# Nanobody variants against a PadR family transcriptional regulator

The target was a PadR family transcriptional regulator: MSVRSQLLKGVLDGCVLSIIEKETVYGYELSKKLQEAGLDDVSEGTIYPVLLRLQKNGYIRGDMRPSESGPNRKYYSLTDEGRAALNELAVEWERIAEPVTSLMKRGNKND

The starting nanobody, numbered sequentially along its chain: QVQLVESGGGLVQPGGSLRLSCAASGFTFDDYVMNWVRQPPGKGLEWVSDIVGDNAFKTYVDSVEGRFTIIRDNDKKMVYLQMTSLKTEDTAVYYCAKDNPGDFGGELGHEGQGTQVTVSS

In silico complex, binder last:
Amino acid sequence: MSVRSQLLKGVLDGCVLSIIEKETVYGYELSKKLQEAGLDDVSEGTIYPVLLRLQKNGYIRGDMRPSESGPNRKYYSLTDEGRAALNELAVEWERIAEPVTSLMKRGNKND
Amino acid sequence: QVQLVESGGGLVQPGGSLRLSCAASGFTFDDYVMNWVRQPPGKGLEWVSDIVGDNAFKTYVDSVEGRFTIIRDNDKKMVYLQMTSLKTEDTAVYYCAKDNPGDFGGELGHEGQGTQVTVSS
């Protein structure tokens, strides 16, 4: 497991929940939105287990919808439990993000 | 090899009931969403239902909601479709299907031969 993958493992669920909260998406759109946010090395093989885990925990719901131009697509939305889980993750992330960044600071800060 | 074997189909009158079974092997069953899809005569594949986890989350196409129940047994690696209040439009070959991670669970496909359900008076 790469260092990046180890770091992402702790926060990727929150990133996925945050995207789904803003709009109902299917998996390709989710992959695209993660890339646009700067997480461009997150593959389908990484995203599917996240989606499965979030569904098993009751945090998101998948709804199969017809598509005009191709196969049906499964769209994801947050449950009430998922919103609560996201809020808790966001609060805890805010508490640790600045301290972690400060402790790990590298390079020249006098510029 | 992924193998999915469907059974339990048959001829039934409108309003009747059937229970379909699907035996799965060749993959880690618990790691996937499982689906039922169907192919009506002369038409393409139509998604019917899926199930996540240990019977916790189930979704259905609108036309079967309230009439069909999907069930999974992770220990036996079985998926079932309990069908009630059957209608002539439910006539189709029914297949169970494992999600494909490469399409995020959206693309319809099947591995088995399916089981024929015919609803006719």
């Amino acid at each position: 497991m790469s260092v990046r993958s180890q770091l992402l493992k702790g926060v990727l669920d929150g990133c996925v929940l945050s995207i789904i909260e803003k709009e109902t998406v299917y998996g390709y759109e989710l992959s695209k939105k993660l890339q646009e946010a700067g997480l461009d090395d997150v593959s389908e093989g990484t995203i599917y287990p996240v989606l499965l885990r979030l569904q098993k925990n009751g945090y998101i719901r998948g709804d199969m919808r017809p598509s005009e131009s191709g196969p049906n697509r499964k769209y994801y939305s947050l449950t009430d439990e998922g919103r609560a889980a996201l809020n808790e993750l966001a609060v805890e992330w805010e508490r640790i993000a600045e301290p972690v960044t400060s402790l790990m600071k590298r390079g020249n800060k006098n510029d | 090899q992924v193998q999915l074997v469907e059974s339990g189909g048959g001829l039934v009158q409108p309003g009747g009931s059937l229970r379909l079974s699907c035996a799965a092997s060749g993959f880690t069953f618990d790691d996937y969403v499982m689906n039922w899809v169907r192919q009506p005569p002369g038409k393409g594949l139509e998604w019917v239902s899926d199930i996540v986890g240990d019977n916790a989350f189930k979704t259905y196409v609108d036309s079967v909601e309230g009439r069909f129940t999907i069930i999974r047994d992770n220990d036996k690696k079985m998926v079932y479709l309990q069908m009630t209040s059957l209608k002539t439009e439910d006539t189709a070959v029914y297949y169970c299907a494992k999600d494909n991670p490469g399409d995020f669970g959206g693309e319809l496909g099947h591995e088995g031969q399916g089981t024929q359900v015919t609803v006719s008076s």

Every structure and effect on binding described here was computed rather than measured.

## CDR3 and the contacts around target Y48

The CDR3 mutation G102L was predicted to improve binding. The glycine had only grazed target E44, and the leucine brushed both E44 and Y28, contacts too light to explain the gain. This variant became the parent sequence.

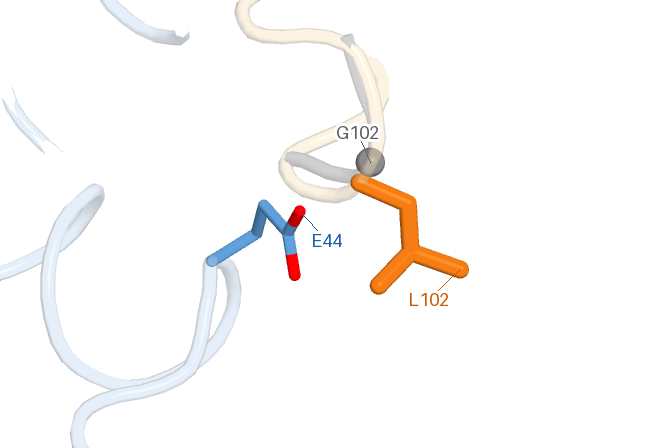
G102L beside target E44, with the old residue in gray, the new side chain in orange and the target in blue. These views use one predicted model apiece and draw its polar contacts as dashes; a bond that most other predictions lack is treated as absent in the text.

With V52S and D99L together, the modelled interface deteriorated sharply, and both were dropped. In the parent, binder V52 lay against target Q55 and K56, while binder D99 hydrogen-bonded to target Y48. The variant had no reliable pose; either lost packing or a lost polar partner could have been responsible.

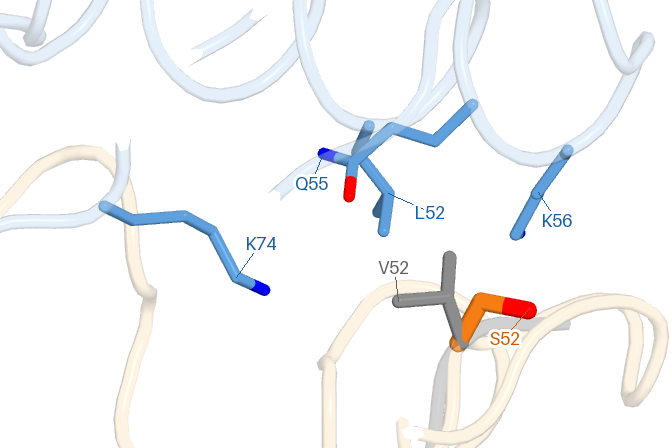
V52S laid onto the parent's pose, with target L52, Q55, K56 and K74.

F104L with G109D left predicted binding about the same, so the parent stayed. Like phenylalanine, the leucine sat against target G27, E44, I47 and L51, but it traded Y28 for Y48 and added a backbone hydrogen bond to Y76. Binder position 109 made no lasting contact as either residue.

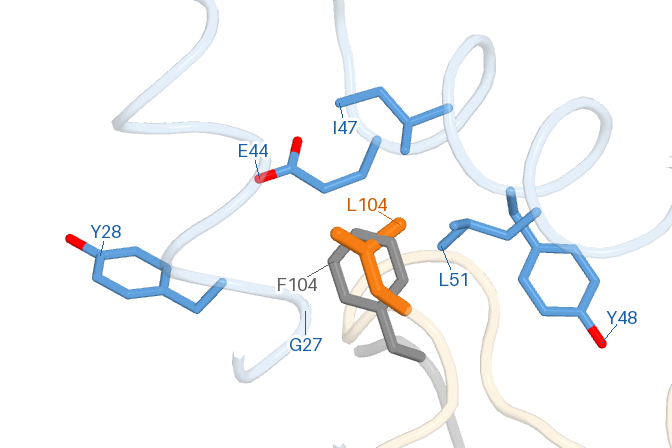
F104L among target G27, Y28, E44, I47, Y48 and L51.

F104V with G106D gave a far poorer predicted binder and was set aside. Binder F104 had covered the patch around target I47 and L51, whereas G106 only skimmed target P71 and N72. The variant could not be placed with confidence. Valine may have been too short for the patch, though neither mutation was tested alone.

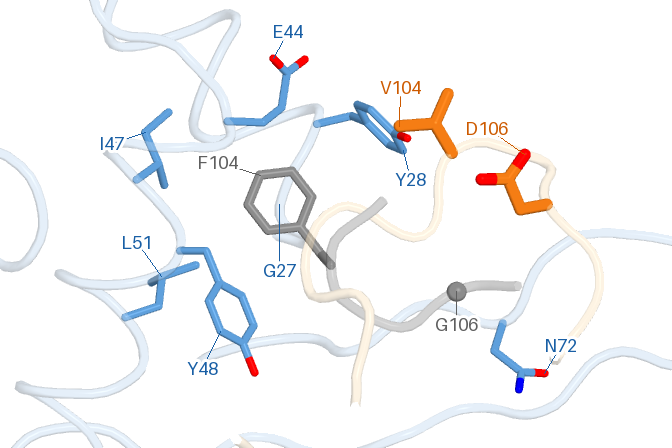
F104V and G106D laid onto the parent's pose, with target residues including I47, L51 and N72.

## The CDR2 flank and the CDR3 loop

G53A with T59Y was expected to hurt binding and was not kept. Binder position 53 still grazed target K56, while the tyrosine leaned on target R61 where threonine had brushed G62. Elsewhere, binder F57 lost target Q55, although binder Y32 and L108 gained packing on target Y48 and M64, respectively. Added contacts did not guarantee a better prediction.

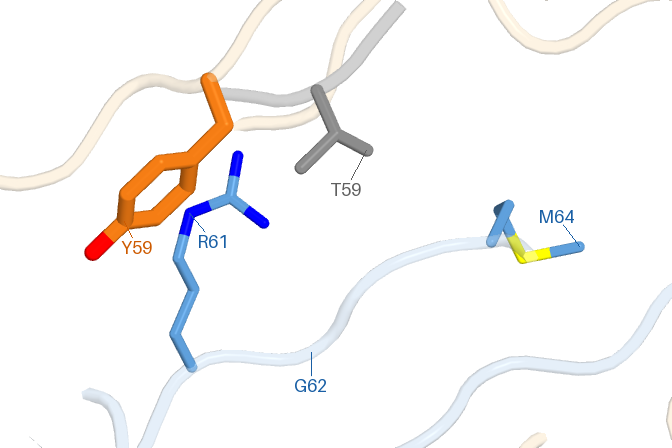
T59Y with target R61, G62 and M64.

Pairing F104L with G106H made no appreciable difference to predicted binding, and the parent was retained. The leucine kept the phenylalanine's partners and added target Y48. The histidine rested against target Y28 and R73, replacing glycine's faint contacts with P71 and N72, without a net benefit for the pair.

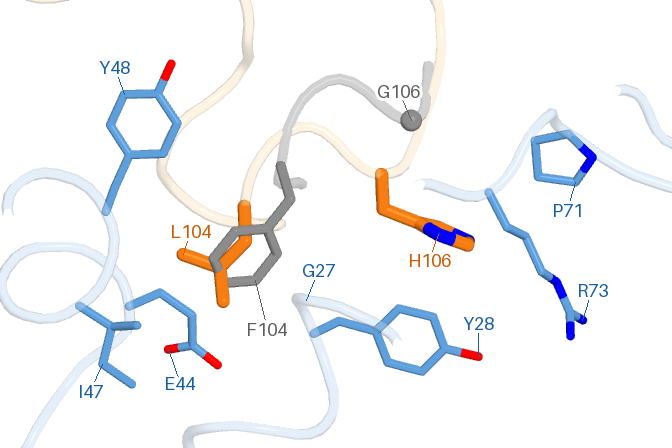
F104L and G106H with target residues including Y28, I47, Y48 and R73.

F57Y, in CDR2, was likewise predicted to be neutral and was not adopted. The ring stayed against target Q55 but exchanged K56 and G58 for R61, suggesting that this surface could accommodate either aromatic side chain.

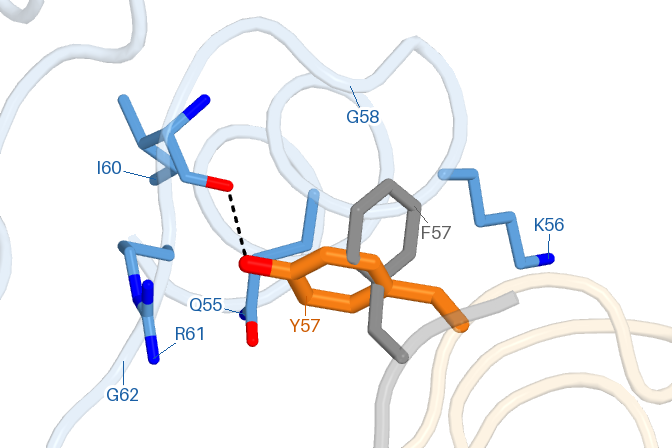
F57Y with target residues including Q55, K56, G58 and R61.

## Facing the target helix from Y48 to K56

The CDR1 mutation V33W was predicted to impair binding severely and was discarded. Binder V33 had made a backbone hydrogen bond to target Y48, and with tryptophan no dependable pose emerged. The bulky indole probably could not fit where the backbone approached the helix so closely.

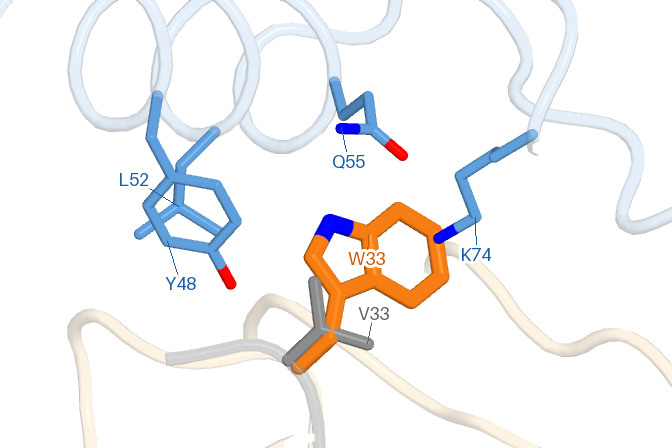
V33W laid onto the parent's pose, with target Y48, L52, Q55 and K74.

Y32N with D103S also produced a much poorer predicted binder, leaving the parent in place. Binder Y32 had only brushed target Y48 and L52, and binder D103 target Y28. Such slight contacts did not explain why the variant lacked a convincing pose.

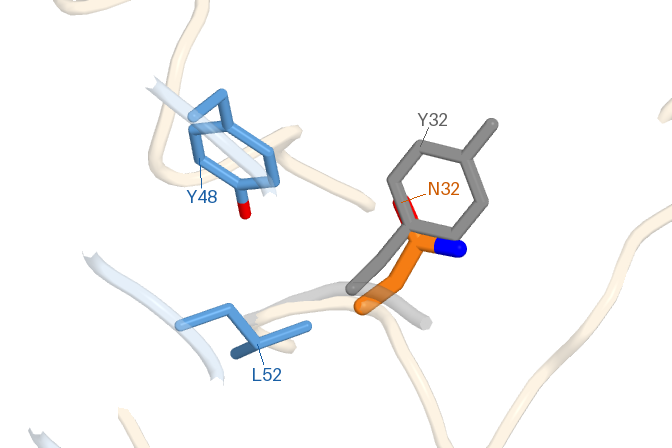
Y32N laid onto the parent's pose, with target Y48 and L52.

V52D alone was expected to hurt greatly, and valine was kept. It had nestled against target Q55 and K56, whereas the aspartate variant could not be positioned reliably. Despite the nearby lysine, this site seemed to need nonpolar packing, perhaps because stripping water from a carboxylate is costly.

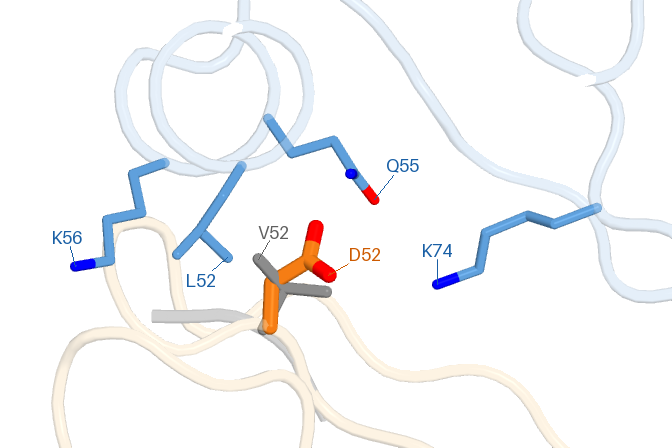
V52D laid onto the parent's pose, with target L52, Q55, K56 and K74.

With D31G and D99E, the modelled interface held about level, and neither was carried forward. Binder position 31 remained marginal to target Y48 and L52. The glutamate preserved the hydrogen bond and packing with Y48 and added a salt bridge to target K74, while binder Y32 settled against Y48. Either acid appeared acceptable at 99.

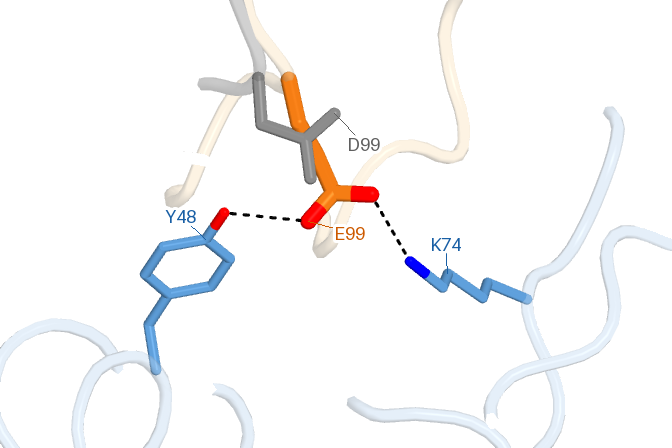
D99E with target Y48 and K74.

## CDR3 and CDR1 at the target's helices and strands

D103S with F104L gave a better predicted binder and became the parent sequence. Binder position 103 shifted its light contact from target Y28 to G27. The leucine again swapped target Y28 for Y48 and made the backbone hydrogen bond to Y76, and binder Y32 packed against Y48. F104L had been neutral in other pairings, so removing the aspartate may have mattered, but no variant isolated it.

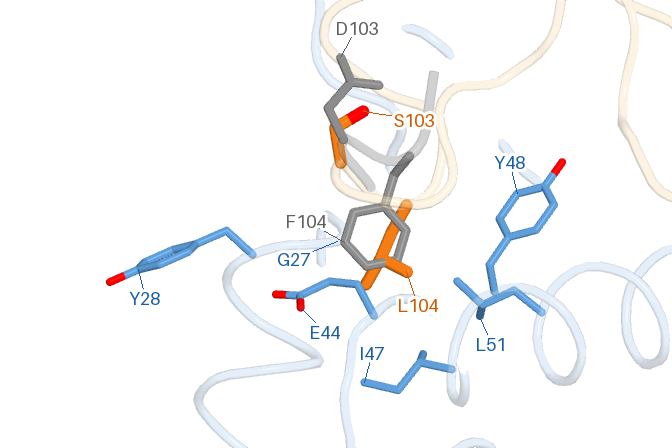
D103S and F104L with target G27, Y28, E44, I47, Y48 and L51.

Under V33W with G106L, the modelled interface deteriorated drastically, and the pair was rejected. In the parent, binder V33 held its backbone hydrogen bond to target Y48, and G106 skimmed target N72 and K74. No trustworthy pose remained. V33W alone had done the same, so little could be learned about the leucine.

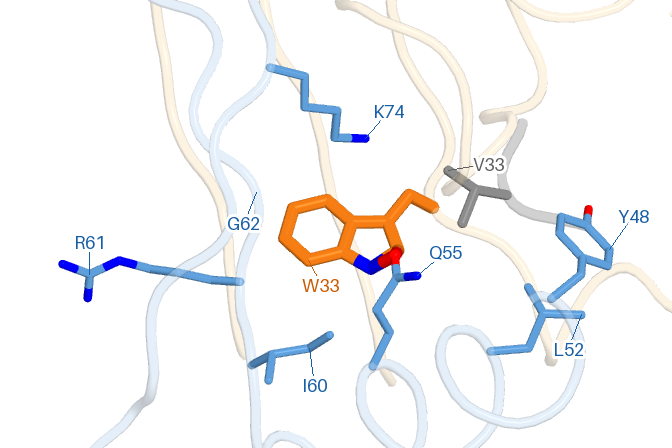
V33W with target residues including Y48, L52, Q55 and K74.

G106D with G109D was expected to help, and both entered the parent sequence. Where glycine had hardly made contact, binder D106 lay against target R73 and hydrogen-bonded to the K74 backbone, a plausible setting for an acid. Binder D109 found no steady partner, and binder Y32 and E107 lost their packing on target Y48 and P71, respectively. The contacts pointed toward D106 without isolating it, and the result made F104V the likelier culprit in its earlier pairing with G106D.

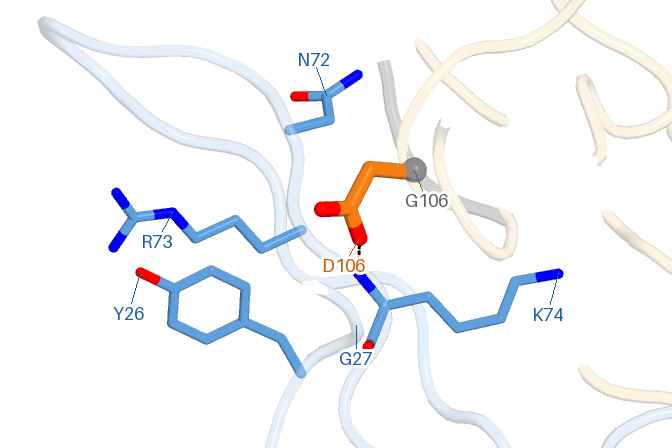
G106D with target Y26, G27, N72, R73 and K74.

Y32W was predicted to impair binding badly, so tyrosine stayed. It had touched target Y48 and L52 only lightly, yet the tryptophan variant had no credible pose. Since the variant containing Y32N had fared similarly, tyrosine may have supported the shape of the binder's loops.

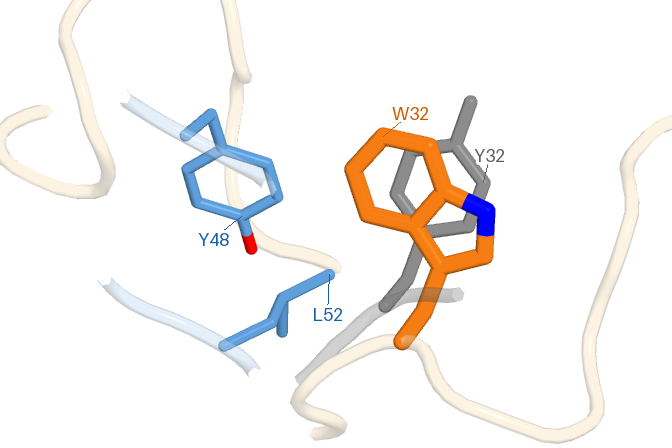
Y32W with target Y48 and L52.

V33T with L108V yielded a poorer predicted binder and was not retained. Threonine kept the backbone hydrogen bond to target Y48, but shortening binder L108 removed its packing against target M64. That lost hydrophobic contact, the new hydroxyl at 33, or both could have accounted for the decline.

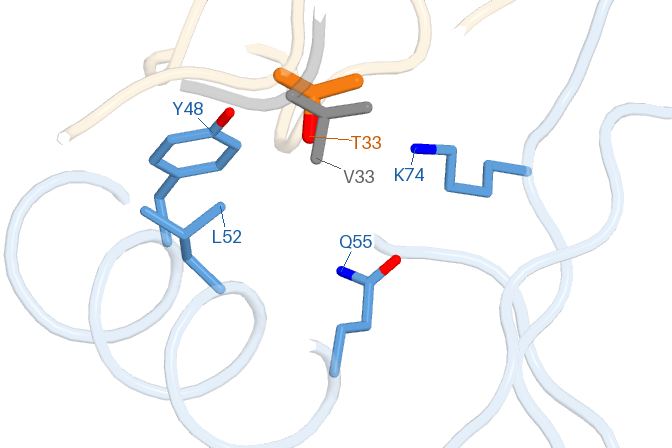
V33T with target Y48, L52, Q55 and K74.

## The whole interface

The best design carried G102L, D103S, F104L, G106D and G109D, and was a far better predicted binder than the start, with a confidently modelled interface.

Its sequence: QVQLVESGGGLVQPGGSLRLSCAASGFTFDDYVMNWVRQPPGKGLEWVSDIVGDNAFKTYVDSVEGRFTIIRDNDKKMVYLQMTSLKTEDTAVYYCAKDNPLSLGDELDHEGQGTQVTVSS

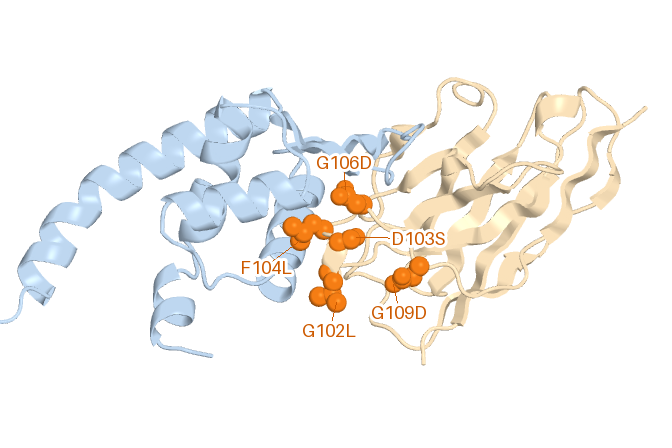
The final complex, with the target pale blue, the binder pale orange and side chains that differ from the start as orange spheres.

The predictions favored a binder gathered around target Y48, which met the backbone at binder V33, the ring of P101 and an acid at 99. Binder position 104 called for a sizeable hydrophobic side chain, leucine or phenylalanine, against target I47 and L51. Near target K56, the preferred binder residues were valine at 52 and an aromatic at 57, with D30 supplying a backbone hydrogen bond.

Along the target's strands, the best model placed binder acids D50, D99 and D106 around target K74 and R73, and hydrophobic W47 and L108 on target M64. Leucine was also favored over glycine at binder 102. The predictions argued against tryptophan at binder 32 or 33 and aspartate at 52. Less certainly, because the mutations came in pairs, they disfavored removing the acid at 99 or shortening 104 or 108 to valine.